Mutations in a nanobody modelled against Variovorax amicyanin

A loop valine, offering both its side chain and its backbone to a partner, lay at the centre of the chosen site on Variovorax amicyanin, with lysines and phenylalanines nearby. All structures and binding effects described here were inferred by computation, not observed.

Target sequence: MNRVSFGGASPRARALRGVVLGTLATFVSLAAHAASVATVDINKFMFMPMEITVAPGTTVRWINHDETPHTVISRDKTKLFVSKAMDTDDKFEFVFAKEGDYTYVCSVHPFMTGVVHVRKQ

Starting nanobody sequence: QVQLVESGGGPVEAGGSLRLSCAASGRTSDILVMAWFRQAPGKEREFLSVLVPIINEASIADSVKGRFTMSRDPAKITVYLQMNGLKPEDTAVYYCAANRGSIARGVDAPEQYDDWGQGTQVTVSS

Modelled complex:
Amino acid sequence: MNRVSFGGASPRARALRGVVLGTLATFVSLAAHAASVATVDINKFMFMPMEITVAPGTTVRWINHDETPHTVISRDKTKLFVSKAMDTDDKFEFVFAKEGDYTYVCSVHPFMTGVVHVRKQ
Amino acid sequence: QVQLVESGGGPVEAGGSLRLSCAASGRTSDILVMAWFRQAPGKEREFLSVLVPIINEASIADSVKGRFTMSRDPAKITVYLQMNGLKPEDTAVYYCAANRGSIARGVDAPEQYDDWGQGTQVTVSS
């Protein structure tokens, strides 16, 4: 359940309140781990999460769980990525190399929208 | 399996305009994107624009923004590149390209495209 987004979320569900012993905040490993994968699930005619923030070099993977086909098509001015129709359980991946905000849609259901924010973290 | 034929190139004076056409034939129902590139002598191919037919949206490279426009004929698989305010540095061979698979490595990467036309020469004199 610990996903993604080192830059914002610090869920503490069962993270043991009072775990203060590891407060040495200098454990930031600067190893460039460009191989990370973030998943966006397509379910019930929604991109879940609709909005995600990732570091440069992150692979974003979309997986369609609906019986209805969907697409992932960039709508930012560069049109960087375009998927074919994704049937149930199909996957589409894109590596986001440059900082920016990348809006996208399903071409079959235009109200299905999402955003990938690419930010150094 | 898809054939692309560019037309409309030729000589033009600086400041002039040209409209390039690219007609697609063959298994055109499989086309997901169409794009324009150009290649000046001694240079790498340069991405100019892409059109995504299913959403009827185009993107134009920053290097030609405000001067070049990409559009399509809704009745057939033909795309256009309208080029205004032409400069001598626009002299190049202009290529139409199409891709039938998902674009997962960027629309501006020439290696991403399955099908290419033979190109049409544009020569801008000062």

Numbering was sequential along each chain, without an antibody scheme. Each variant was built from and compared with the parent sequence, meaning the best design up to that point.

At the start, the binder's CDR1 rested on target Val82 and Lys84, while CDR2 met Ile73, Ser107, Val82 and the basic loop spanning Arg75 to Lys79. In CDR3, binder Ile103 and Val107 formed backbone hydrogen bonds with target Val82 and Leu80, respectively.

The predicted affinity of the E57W, R100D and S102Y variant was far below that of the parent sequence, and it had no reliable pose. Binder Glu57 had formed salt bridges with target Arg75 and Lys79, which tryptophan cannot do. Binder Ser102 had sat against target Ser83 and Phe92 and hydrogen-bonded to the Lys84 backbone, where tyrosine may have been too bulky. Binder Arg100 had only grazed Lys84. The effects could not be separated.

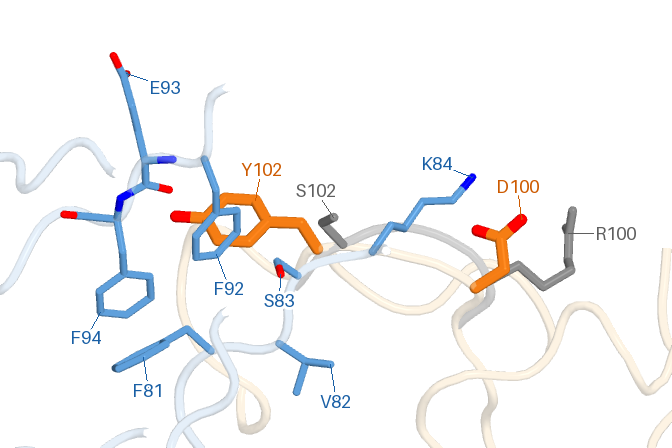
S102Y and R100D laid onto the parent's pose near target Ser83, Lys84 and Phe92, with old side chains gray, new ones orange and target residues blue. Here and below, any dashes link polar atoms that lie close in one sampled model; the text counts only contacts that most of the models share.

The binder bearing L32A underperformed the parent sequence in the predictions. Leu32, in CDR1, had packed against target Lys84, whereas alanine made no stable contact. A lysine's hydrocarbon stem offers a nonpolar surface, which a methyl group was probably too short to reach.

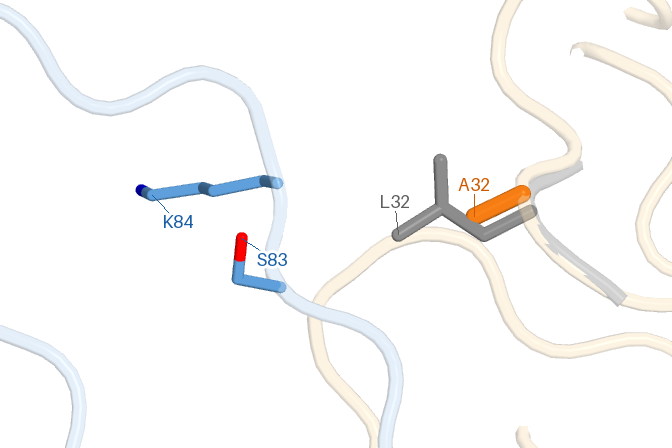
L32A beside target Ser83 and Lys84.

Together, L32V, V33P and I103R left predicted affinity much lower, with no dependable binding mode. Binder Leu32 had touched target Lys84, and binder Val33 and Ile103 had both packed against Val82. The variant shortened the first, constrained the backbone at the second and put a charge at the third, any of which could have disturbed this nonpolar cluster.

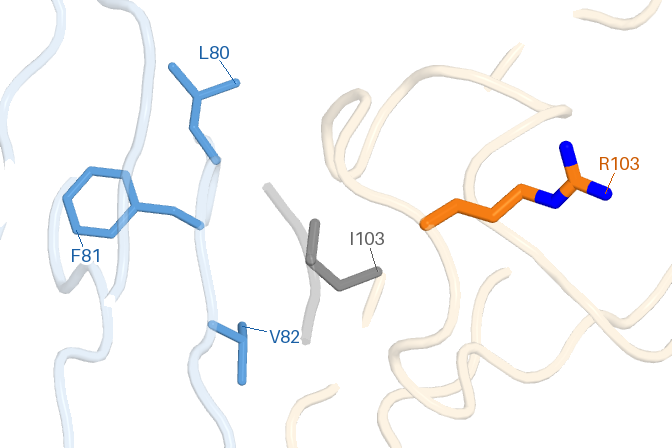
I103R laid onto the parent's pose beside target Leu80, Phe81 and Val82.

Bearing N99H and I103L, the binder was expected to bind less strongly. Position 99, in CDR3, had no lasting target contact with either residue. Binder Leu103 kept the backbone hydrogen bond to target Val82 but lost isoleucine's packing against it, and binder Val52 also lost touch with Val82. Side-chain shape may have mattered at 103, although the histidine could also have contributed.

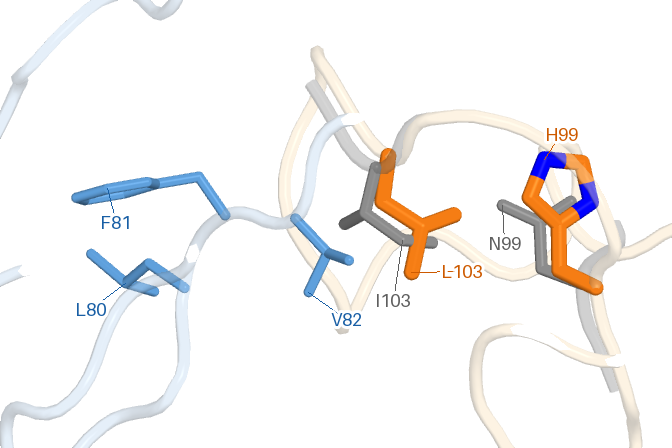
I103L and N99H, shown with target Leu80, Phe81 and Val82.

Under V52L and E57D, both in CDR2, the modelled interface became weaker. Binder Leu52 kept valine's contacts with target Lys79 and Val82 and also reached Ile73. Binder Asp57, shorter than glutamate, kept the Lys79 salt bridge but lost the one to Arg75, along with the packing against Lys79. Elsewhere, binder Leu32 reached Val82, Ser59 shifted its packing from Thr78 and Lys79 to Lys77, Asp62 paired with Lys77, and Ile54 left Ser107. The shortened acid was a plausible but unproven cause.

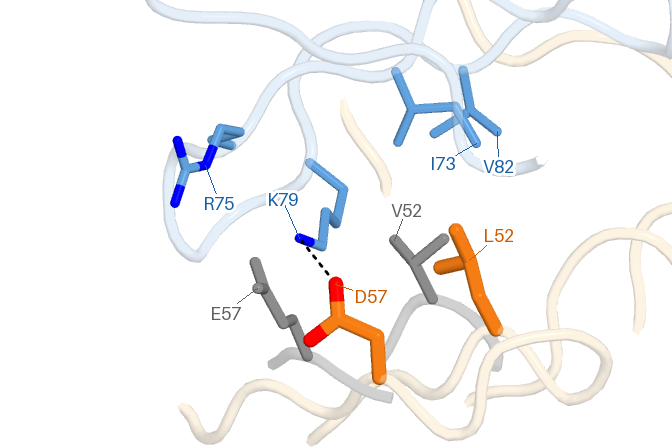
V52L and E57D among target Ile73, Arg75, Lys79 and Val82.

With V52I, S102H and I103A, predicted binding deteriorated sharply and no trustworthy pose emerged. Binder Val52 had lain against target Lys79 and Val82, and isoleucine enlarged it modestly. Histidine put a ring in Ser102's place beside target Phe92, and alanine removed most of the side chain with which Ile103 had covered Val82. None could be blamed individually.

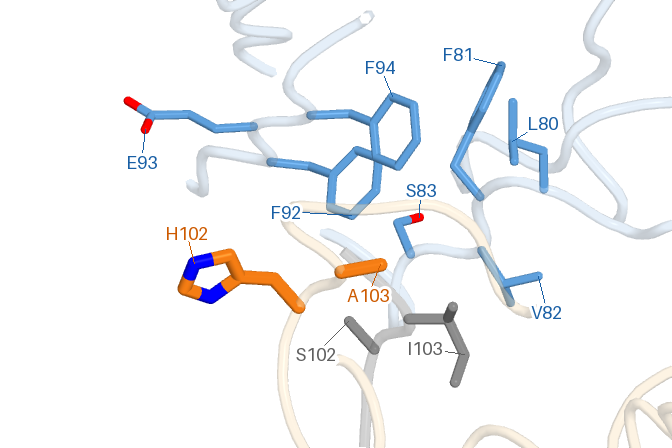
I103A and S102H near target Val82, Ser83 and Phe92.

The V50L and S59L variant had a much lower computed affinity than the parent sequence and could not be placed with confidence. Binder Val50 had touched target Lys79, while Ser59 had hydrogen-bonded to the Lys77 backbone and rested on Thr78 and Lys79. Leucine has no hydroxyl for such a bond, and the added bulk may have crowded the loop.

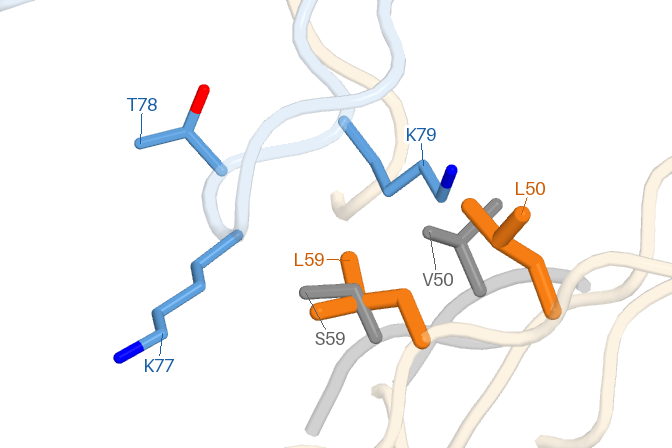
S59L and V50L beside target Lys77, Thr78 and Lys79.

The binder bearing S102N and A104D was predicted to outperform the parent sequence, and replaced it. Binder Asn102 retained the hydrogen bond to the target Lys84 backbone and the Phe92 contact, but no longer packed against Ser83. Binder Ala104 had merely brushed the strand from Phe92 to Phe94, whereas Asp104 packed against Phe92. Binder Val50 lost Lys79, and Ser59 lost Thr78. Fuller coverage of Phe92 may have explained the gain, but credit belonged to the pair.

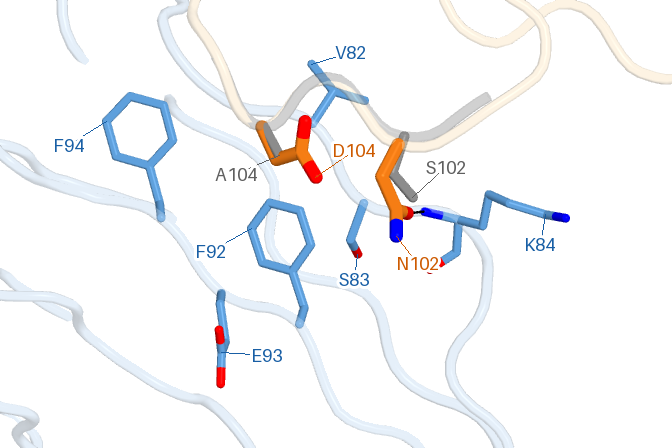
S102N and A104D near target Ser83, Lys84 and Phe92.

The combination of I103L and D108L left predicted affinity far lower and the pose unresolved. In the new parent, binder Ile103 packed against target Phe81 and Val82 and kept its backbone bond to Val82, while Asp108 scarcely reached Leu80. Leucine at 103 had now appeared in two weaker variants, although losing the acid at 108 might also have unsettled CDR3.

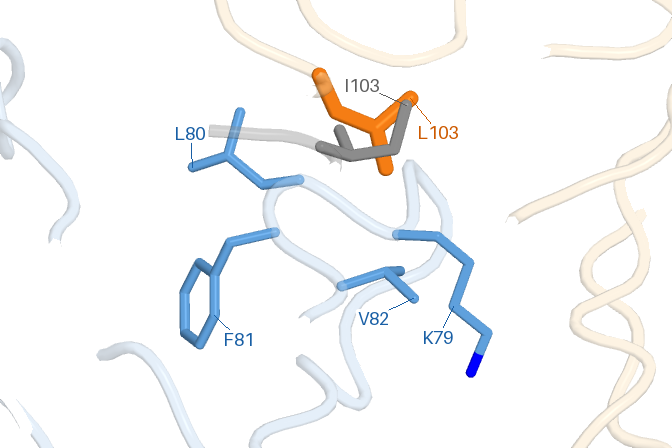
I103L beside target Leu80, Phe81 and Val82.

Bearing V52I alone, the binder was expected to bind more strongly, and it became the parent sequence. Binder Val52 had by then packed only against target Val82, whereas Ile52 also met Ile73 and Lys79. The extra carbon apparently filled a nonpolar gap between them. This suggested that the earlier variant containing V52I had suffered from its accompanying mutations.

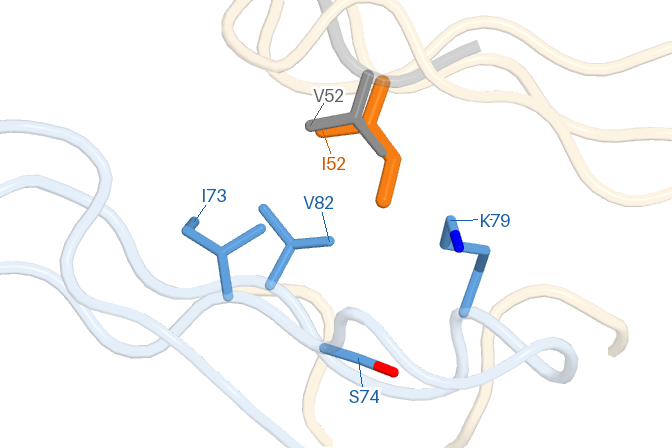
V52I among target Ile73, Lys79 and Val82.

Under N99H and R100S, the computed interface weakened. Binder position 99 remained clear of the target, and Ser100, like arginine, only skimmed target Lys84. The losses were in CDR2, where binder Ile52 left target Ile73, Ile54 left Ser107, and Glu57 lost its Arg75 salt bridge. The mutations may have acted indirectly, by shifting how the binder sat.

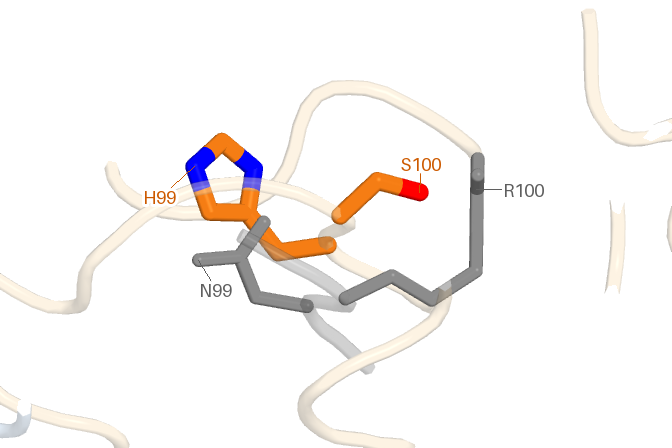
R100S and N99H, with no target residue close enough to be drawn.

With N99H alone, predicted binding deteriorated greatly. Again, neither asparagine nor histidine held a target contact. Binder Ile55 gained target Ser107 and Ile103 gained Phe81, while Ile52 lost Ile73 and Asp104 lost Phe92. These exchanges did not readily explain so large a decline.

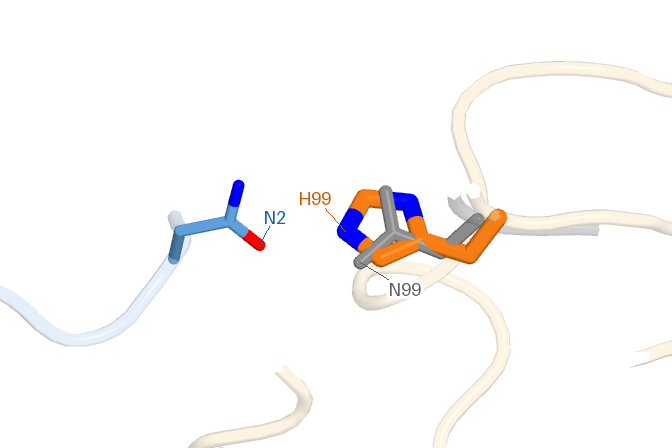
N99H, shown with target Asn2.

The modelled affinity of the L32T, N102V and R105G variant fell far below that of the parent sequence, and its pose was uncertain. Binder Leu32 had packed against target Val82 and Lys84, and threonine is shorter and more polar. Binder Asn102 had touched Phe92 and bonded to the Lys84 backbone, which a valine side chain cannot do. Binder Arg105 had been only marginally near Phe94, but glycine could have loosened CDR3. Any of these might have contributed.

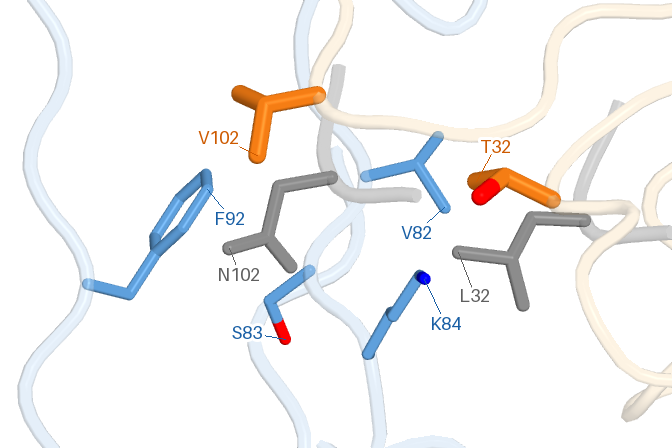
N102V and L32T near target Val82, Lys84 and Phe92.

The binder bearing I55T fared worse than the parent sequence in the predictions. Ile55, in CDR2, had packed against target Ile73, whereas threonine only grazed Ile73 and Arg75. The smaller, polar side chain probably left that hydrophobic surface poorly covered.

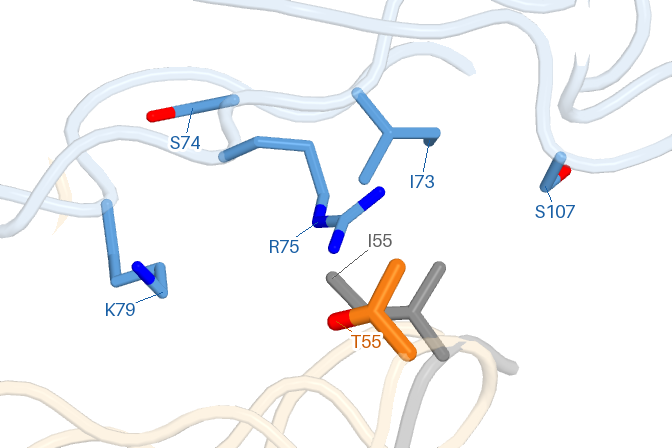
I55T near target Ile73, Arg75 and Ser107.

The G106I mutation left predicted affinity much lower, without a credible pose. Binder Gly106 had lightly touched target Leu80 and Phe94, next to the backbone bond made by binder Val107. Although isoleucine would suit those neighbours chemically, there may have been no room for it, or the loop may have needed glycine's backbone freedom.

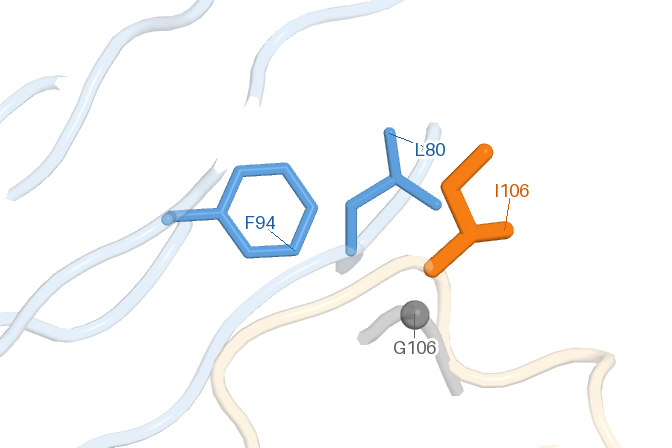
G106I laid onto the parent's pose near target Leu80 and Phe94.

Bearing N99H, R100S and A109V, the binder was predicted to bind more strongly, and the mutations were retained. Binder positions 99 and 109 had no stable target contact before or after, and position 100 still only brushed target Lys84. Binder Ile103 gained Phe81, but it had also done so with N99H alone, so the contacts did not explain the result. Because N99H with R100S had been unfavorable in the same parent, A109V made the difference in this combination, perhaps by supporting the shape of CDR3.

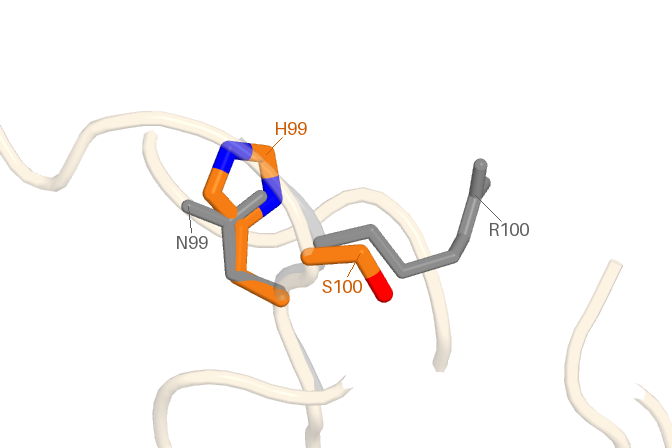
R100S and N99H, without any target residue near enough to show.

The best design overall carried V52I, N99H, R100S, S102N, A104D and A109V. Its predicted binding was far better than that of the starting nanobody, and its interface was modelled with confidence.

Final nanobody sequence: QVQLVESGGGPVEAGGSLRLSCAASGRTSDILVMAWFRQAPGKEREFLSVLIPIINEASIADSVKGRFTMSRDPAKITVYLQMNGLKPEDTAVYYCAAHSGNIDRGVDVPEQYDDWGQGTQVTVSS

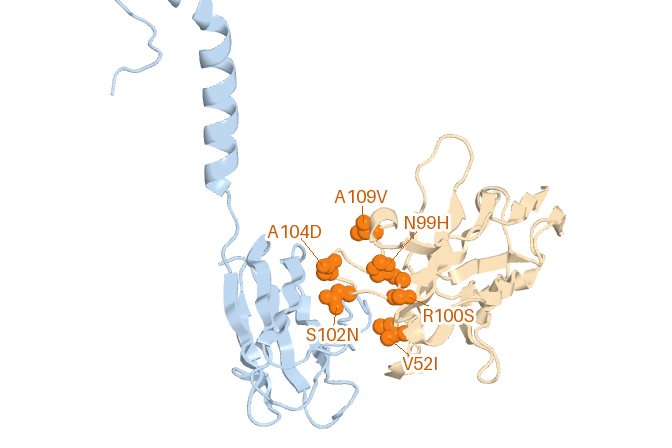
The whole final complex, with the target pale blue, the binder pale orange and side chains that differ from the start shown as orange spheres.

The predictions favored a binder that surrounded target Val82 and covered Ile73 with aliphatic side chains: Leu32, Val33, Ile52, Ile55 and Ile103. Single mutations directly supported leucine over alanine at 32, isoleucine over valine at 52 and isoleucine over threonine at 55. The favored CDR3 bonded through the backbones of Ile103 and Val107 to target Val82 and Leu80, and placed compact polar residues, Asn102 and Asp104, against Phe92, with Asn102 also bonding to the Lys84 backbone. At the basic loop, the better models kept a long acid, Glu57, for target Arg75 and Lys79, and a small hydrogen-bonding residue, Ser59, for the Lys77 backbone. Binder framework Lys65 remained near target Lys77, a possible repulsion that went untested.

The predictions disfavored shrinking the nonpolar side chains at 32 and 55, placing bulk at Gly106, and introducing His99 alone. Replacing Glu57, Ser59 or Ile103, or putting a ring or valine at 102, also accompanied weaker predicted binding, though always alongside other mutations. Positions 99, 100 and 109 made little or no target contact and were favored only as a set.